Mutating a helical minibinder against an Apea-like HEPN domain protein

The starting design is an 89-residue minibinder that lays its second and third helices across a largely helical surface of an Apea-like HEPN domain-containing protein from Bacteroides. All the complexes here are computer models, and all the binding outcomes are predictions drawn from them.

Target sequence: MCNTMQWINRKFSANLTAEAYNILADFLLLWNLFEDRLFENNFTIEKAEHYVNDYIGRFNPDVCNRVFKYFKKRYTDIELGTVSYPLLFEKLNFRANDRKGFVQNMLATESPSLGNKILASIIIIFRYRNNLFHGLKDVTQINDQQSNFVTANKMLRMFIETNIP

Starting binder: SEEDEELQKLFKEMLKFLKEQFKLMKYLVKNGELTPEELRRYMSNFENGMLLLFFFFGQYATEEDMEEFFDLMEEYAKFDDEIEDELDN

In silico complex, binder last:
């Protein structure tokens, strides 16, 4: 595992720390486990919405609230009661069916329901997974996203735990 | 080392498997043999496999194999864009 990190750093002139690499490796494994156990290897936002609605009582609100607060802080600017979305939000690269407007609305809402916080959060994490795949040629920017994947991993572990007997 | 050579061969064989899966996926789509859900499952599994191959086995790839890996990613990205347009219809 450290050998892979050292190779990536050398080959792509990157500076991944061991910590950043391990967090990313955890994300890849957690996403695979999450998708396999909960969604039969076919994640969709609609399936995630139904899952959250059906199992809302199994989610730890403190974890979910902390994750949502991280994304709200990262992806909104509030000035004079007006919410705007920094360039960082556009870098999520939402596709037509990724419910961009829903995520924007939930991030701007003062007190969304717990289910909506969870759904908005997992949609953002889905964008992280897809952006990682399309951005492999530019691995040098992964260190700047370490806290993103720390946060994502907390939510993915939460989802997986809701499905353990 | 002997172990490194075996892992280099493993990377090449795993990449070949992913290339064959992509070819099969394109064939099935062209012939109308996948539901949208089945197609999305194939696409998700392919993408997950590519990510795992890169991050866990990339150090064993030759320069040529890594070029082929990124060529495959580019071909898939074009396919993904085309499918997104069709699935939205």
């Amino acid at each position: 595992m450290c050998n892979t990190m050292q190779w990536i750093n050398r080959k792509f002139s990157a500076n991944l720390t061991a910590e950043a690499y391990n967090i990313l490796a955890d994300f890849l494994l957690l996403w695979n486990l999450f998708e396999d156990r909960l969604f039969e290897n076919n994640f969709t936002i609609e399936k995630a919405e139904h899952y959250v609605n059906d199992y809302i009582g199994r989610f730890n609100p403190d974890v979910c609230n902390r994750v949502f607060k991280y994304f709200k802080k990262r992806y909104t600017d509030i000035e004079l009661g007006t919410v705007s979305y920094p360039l960082l939000f556009e870098k999520l690269n939402f596709r037509a069916n990724d419910r961009k407007g829903f995520v924007q609305n939930m991030l701007a809402t003062e007190s969304p329901s717990l289910g909506n916080k969870i759904l908005a959060s997992i949609i953002i994490i889905f964008r992280y997974r897809n952006n990682l795949f399309h951005g492999l040629k530019d691995v040098t920017q992964i260190n700047d996203q370490q806290s993103n994947f720390v946060t994502a991993n907390k939510m993915l572990r939460m989802f997986i735990e809701t499905n353990i007997p | 080392s002997e172990e490194d050579e075996e892992l280099q061969k493993l990377f090449k064989e795993m990449l070949k498997f992913l290339k064959e899966q992509f070819k099969l996926m394109k064939y099935l789509v062209k012939n109308g043999e996948l539901t949208p859900e089945e197609l999305r499952r194939y696409m998700s599994n392919f993408e997950n496999g590519m990510l795992l191959l890169f991050f866990f086995f990339g150090q064993y790839a030759t320069e040529e194999d890594m070029e082929e890996f990124f060529d495959l990613m580019e071909e898939y990205a074009k396919f993904d864009d085309e499918i997104e347009d069709e699935l939205d219809n």

On the binder's second helix, L51, F54 and F55 fill a hydrophobic patch that includes target F12, L28, L132, F133 and L136. Beside them, binder S44, E47 and N48 form a polar network with target E35 and R129. The third helix adds more nonpolar contact, plus salt bridges to target K11, K137 and R95. This is the initial working design, and mutations always refer to binder positions.

The first candidate, E47N+M50F+L51F+M73L, is predicted to bind much more weakly. All four original residues touch target F133, and binder E47 also forms a salt bridge with target R129. The candidate has no reliable pose, so its contacts are unknown. Removing the charge while crowding two new rings around target F133 is a plausible cause, though the mutations can't be judged separately.

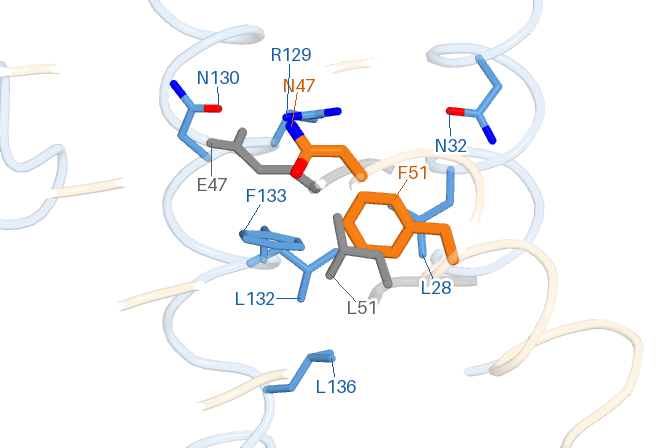
L51F and E47N near target L28, R129, L132 and F133, with old side chains gray, new ones orange and target residues blue. In every panel, a dashed line is a polar contact in that particular model; the text counts only contacts that most of the models share.

With Q59G, predicted affinity rises sharply, and this becomes the working design. The glutamine lies against target N3, T4 and W7 and hydrogen bonds to T4. Glycine gives that up, but backbone hydrogen bonds now link binder G59 to target N3 and binder F56 to target T4. Removing the side chain probably lets the end of the helix settle closer, which seems to outweigh a lost hydrogen bond between binder N48 and target N32.

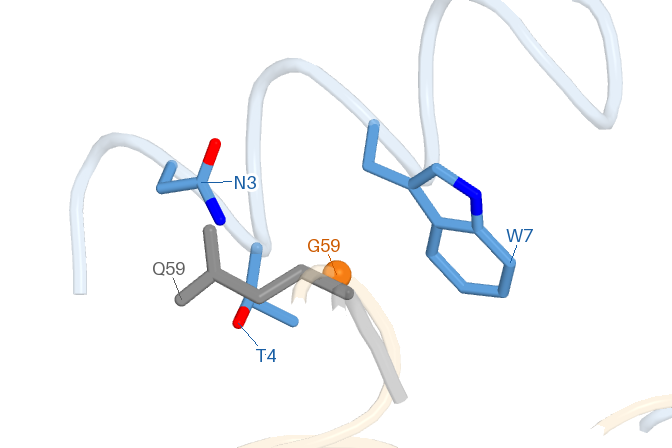
Q59G beside target N3, T4 and W7.

E68Q leaves predicted affinity about the same and is not kept. Neither side chain makes a lasting contact with the target from this spot on the third helix, so the charge appears to matter little.

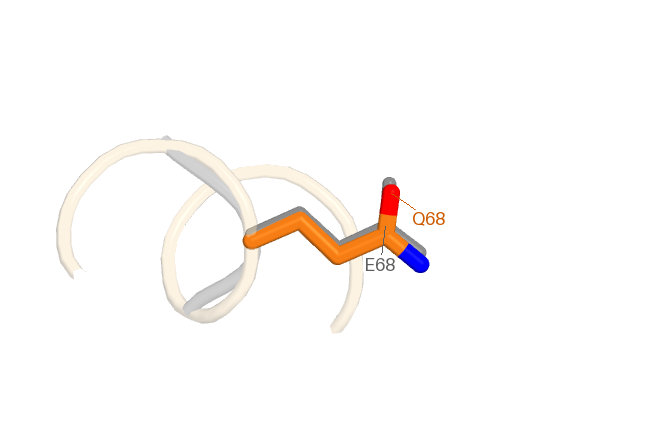
E68Q, with no target residue near enough to draw.

Predicted affinity falls steeply for R41A+F56R+N89V. Alanine at 41 still touches target N42 but loses the arginine's salt bridge and hydrogen bond to target E40. Arginine at 56 keeps the backbone bond to target T4 but leaves target A25 and L29, while binder position 89 has no steady partner either way. The cost may come from the lost polar contacts, from placing a charge beside a nonpolar surface, or both.

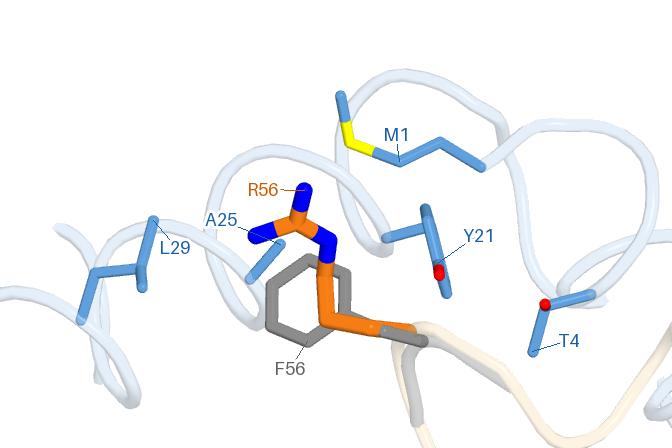
F56R near target T4, Y21, A25 and L29.

L51E alone causes a large decrease in predicted affinity. The leucine sits among target L28, L132, F133 and L136, and with glutamate the binder can no longer be placed with confidence. Burying a carboxylate means stripping away its water, and these hydrophobic neighbors presumably offer little in return.

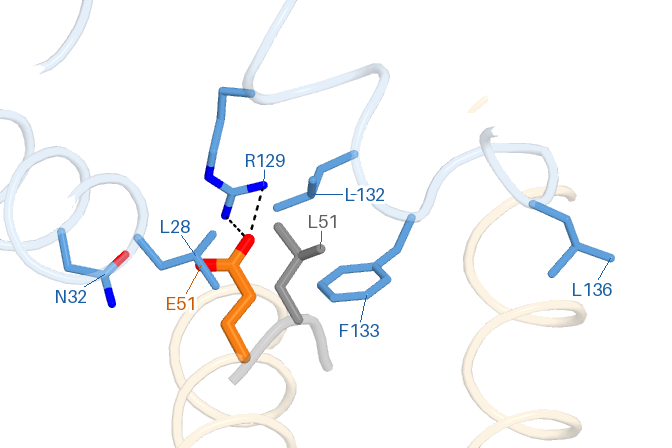
L51E among target L28, L132, F133 and L136.

E47N+F54L+F55M is also predicted to bind far more weakly. In the working design, binder F54 contacts target W7, F12, L136 and V139, and binder F55 reaches target I8, L28, L132, L136 and I142. There is no trustworthy pose to inspect, but replacing both rings while removing the salt bridge to target R129 likely takes away too much of the interface.

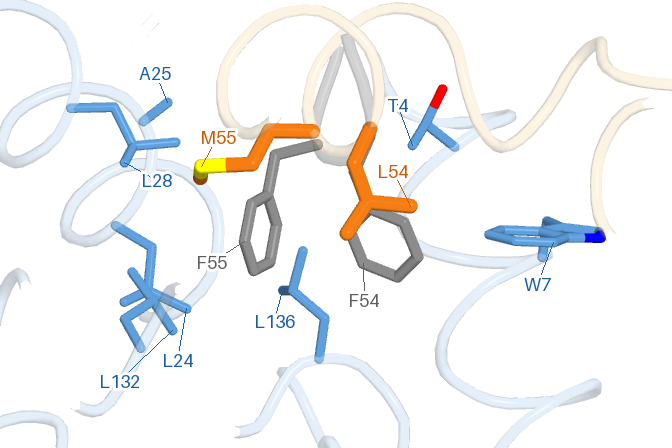
F55M and F54L, laid onto the earlier design's pose, near target W7, L28, L132 and L136.

For L51I+E84L+N89Q, predicted affinity falls a long way. Isoleucine at 51 keeps target L28 and F133 but loses L132 and L136. Leucine at 84 still touches target R95 but cannot form the salt bridge, and binder position 89 stays unengaged. Isoleucine branches nearer the backbone than leucine and may fit the pocket less well, although the lost charge pair could matter too.

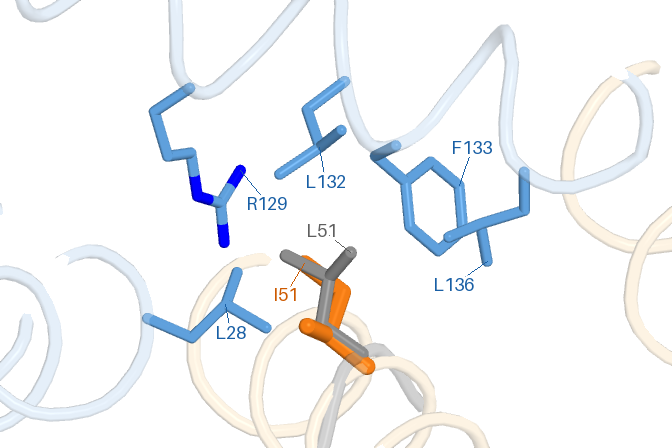
L51I among target L28, R129, L132, F133 and L136.

L51M+G58A+M73I is predicted to bind more tightly, and all three mutations join the working design. Methionine at 51 keeps target L28, L132 and F133, trading L136 for R129. Alanine at 58 rests on target W7, which glycine only grazes, and isoleucine at 73 keeps target F133 while swapping L136 for K137. A flexible, unbranched chain may suit the pocket, and alanine both adds a methyl group and favors a helix, but no single mutation can be given the credit.

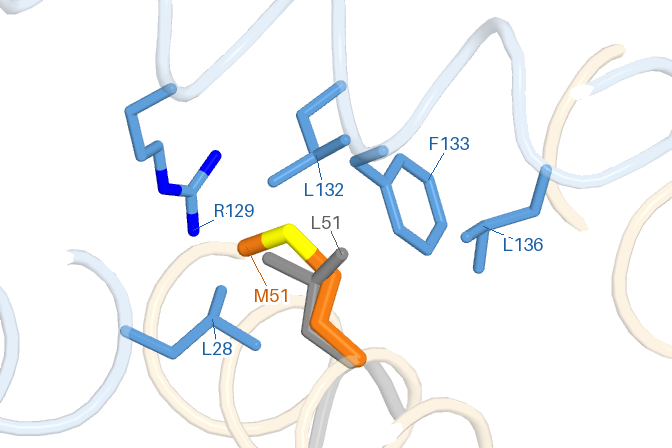
L51M among target L28, R129, L132, F133 and L136.

Predicted affinity decreases with E63D. The shorter acid still forms the salt bridge to target K11, and elsewhere binder I73 slips off target K137. Aspartate may reach the lysine less comfortably, but the contacts don't clearly explain the result.

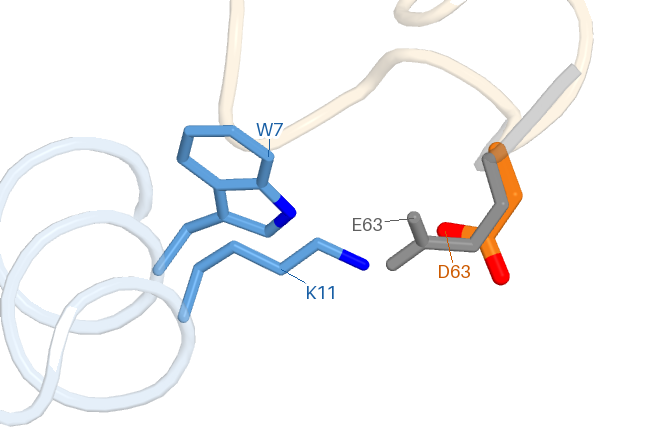
E63D beside target W7 and K11.

A58L is predicted to bind much more weakly. Leucine touches target W7 as alanine does, but binder F54 loses target W7 and F12, and binder F55 loses target I8. New contacts elsewhere, including binder F56 with target L28, evidently don't compensate. The larger side chain seems to act as a wedge, lifting the central rings away from this side of the patch.

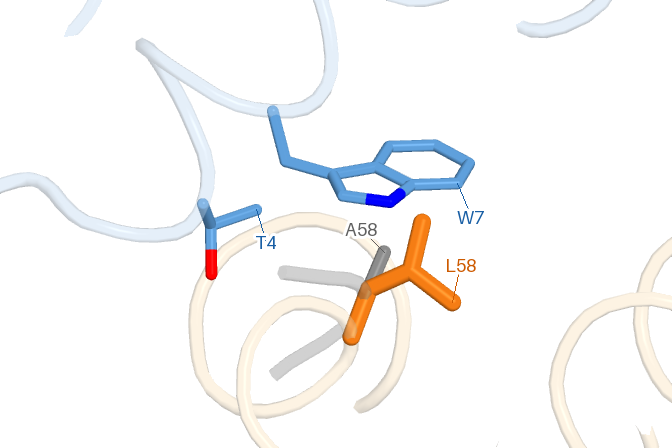
A58L beside target T4 and W7.

With M51V+L52R+F55I, predicted affinity falls sharply. Valine at 51 retains only target L28, arginine at 52 finds no stable partner where leucine made a glancing contact, and isoleucine at 55 ends up on target A25, L28 and L29, away from L132 and L136. The binder shifts, gaining hydrogen bonds to target N41 and losing contacts with target R129. The smaller, beta-branched residues probably fail to hold the helix in place, and the new charge may contribute.

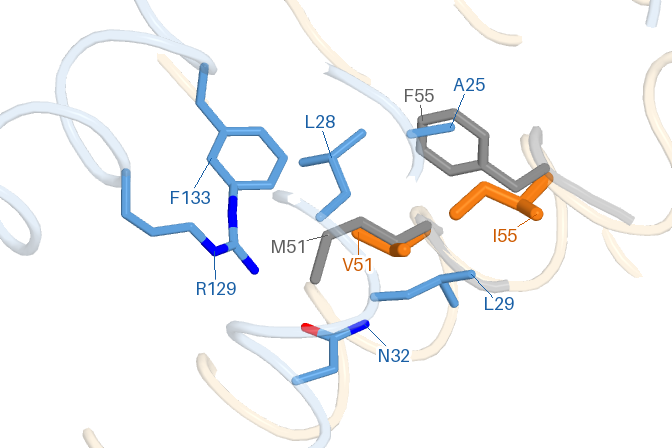
F55I and M51V, with the old binder laid onto the new pose, near target A25, L28, L29 and F133.

Predicted affinity increases with E37D+R41K+N45E+M50S, which becomes the working design. Aspartate at 37 keeps the salt bridge to target K47 and adds a hydrogen bond to target N42. Lysine at 41 bonds to the backbone of target E40 and avoids the arginine's close approach to the like-charged target K47. Glutamate at 45 settles against target N41, while serine at 50 gives up most of the contact with target F133. A better polar match to the target's E40 to N42 loop is a reasonable explanation for the group as a whole.

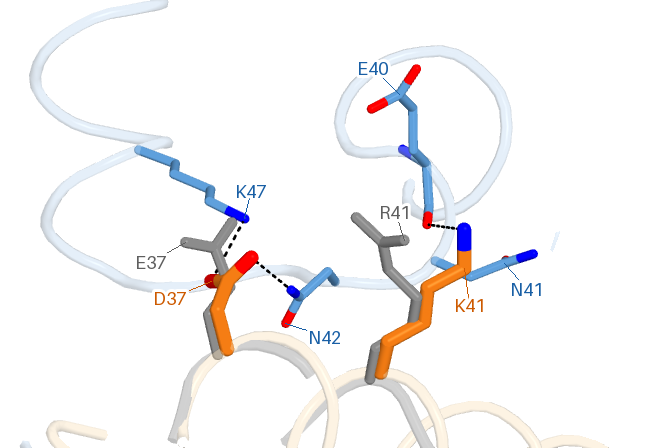
R41K and E37D beside target E40, N41, N42 and K47.

The S50Y candidate is predicted to bind more weakly. Tyrosine gains a hydrogen bond to the backbone of target F133, which serine hardly contacts. However, binder S44 loses its backbone bond to target R129, binder M51 comes off that same arginine, and binder E47 leaves target F133. The ring appears to disturb more than it adds, despite some fresh contacts nearby.

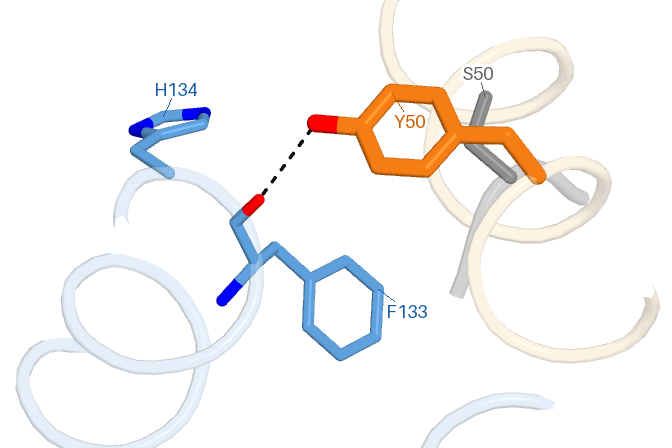
S50Y beside target F133 and H134.

A58E+Y60E+I73L+N89Y brings a large fall in predicted affinity. The glutamates at 58 and 60 lose the packing against target W7 and N3, respectively, and leucine at 73 moves from target F133 to L136. Tyrosine at 89 finds target F43 and F126, but the binder sits differently and its D37 loses the salt bridge to target K47. Two new charges at the closely fitted end of the second helix may be what displaces it.

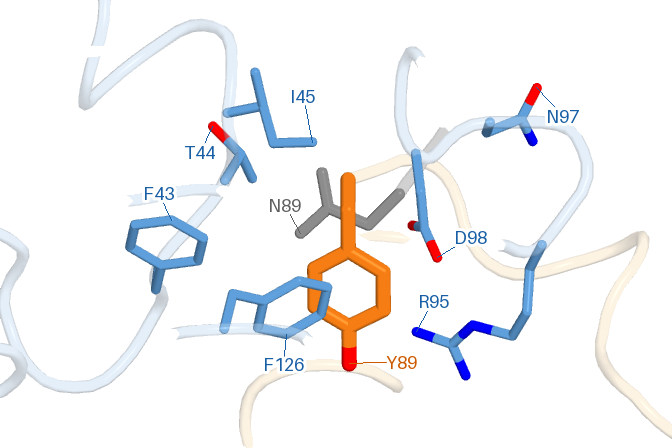
N89Y near target F43, R95, N97 and F126.

S50N+F54K+F56T is predicted to bind far more weakly. Asparagine at 50 touches target F133, and threonine at 56 keeps only the backbone bond to target T4. Lysine at 54 hydrogen bonds to the backbone of target L132 and F133 and still touches L136, but abandons target W7, I8, F12 and V139. Binder F55 also loses target V139 and I142. Losing the ring at 54 looks like the main cost, though it is not tested alone.

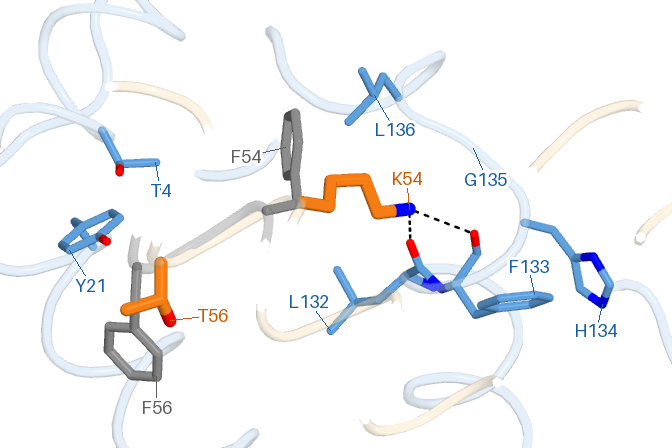
F54K and F56T near target T4, Y21, L132, F133 and L136.

For M66F+F69M+E84Q, predicted affinity decreases. Phenylalanine at 66 extends from target W7 to K11 and F12, but binder F54 loses its own contact with that tryptophan. Methionine at 69 lets go of target L136, and glutamine at 84 loses the salt bridge to target R95. The new ring may simply compete with binder F54 while the other two mutations remove useful contacts.

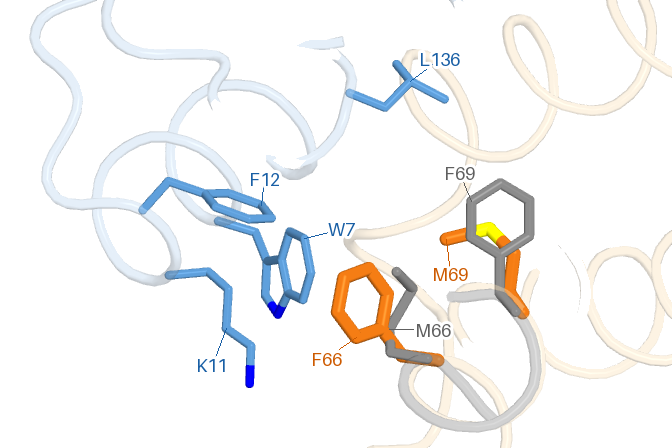
M66F and F69M near target W7, K11, F12 and L136.

Predicted affinity is essentially unchanged by F56L, so the working design keeps its phenylalanine. Leucine preserves the backbone bond to target T4 but not the packing against target A25 and L29, and binder E74 loses its salt bridge to target K137. Those contacts therefore seem dispensable, suggesting that the earlier candidates containing F56R or F56T suffer from the added polarity or from their other mutations.

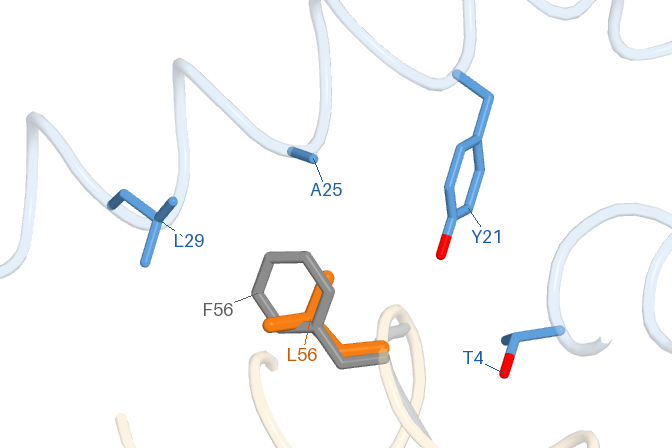
F56L near target T4, Y21, A25 and L29.

The best design overall carries E37D+R41K+N45E+M50S+L51M+G58A+Q59G+M73I. It is predicted to bind much more tightly than the starting design, and its interface is modeled with confidence.

Final binder: SEEDEELQKLFKEMLKFLKEQFKLMKYLVKNGELTPDELRKYMSEFENGSMLLFFFFAGYATEEDMEEFFDLIEEYAKFDDEIEDELDN

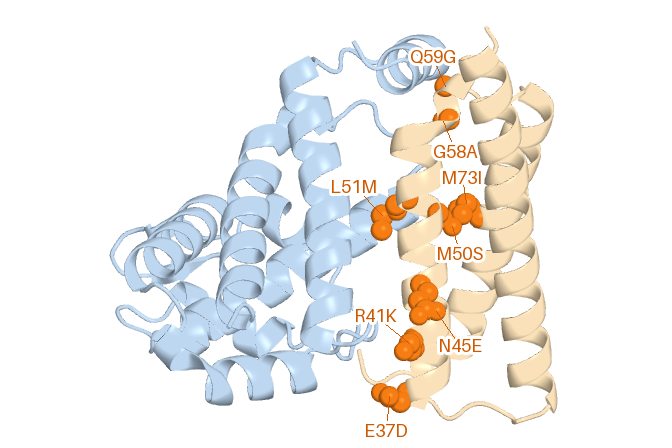
The whole final complex, with the target pale blue, the binder pale orange and side chains that differ from the start as orange spheres.

Against this target, the predictions favor a hydrophobic center on the binder's second helix: methionine or leucine at 51, facing target L28, L132 and F133, and phenylalanines at 54 and 55, spanning the patch from target I8 to L136. Glutamate at 51 is strongly disfavored. Candidates with beta-branched or aromatic residues there, or without one of those two rings, also fare badly, though always alongside other mutations. Where the helix ends against target N3, T4 and W7, small residues are preferred: alanine at 58 and especially glycine at 59, the only single mutation to raise predicted affinity. Binder position 56 accepts either phenylalanine or leucine.

Around that center, the predictions favor polar partners: binder D37, K41 and E45 along the target's E40 to N42 loop, and binder S44, E47 and N48 at target E35 and R129. On the third helix, glutamate is preferred to aspartate at 63, opposite target K11, and keeping binder F69 on target L136 and binder E84 paired with target R95 looks prudent. Avoid tyrosine at 50 and bulk at 58, where a larger side chain reaches the target but appears to cost its neighbors their contacts.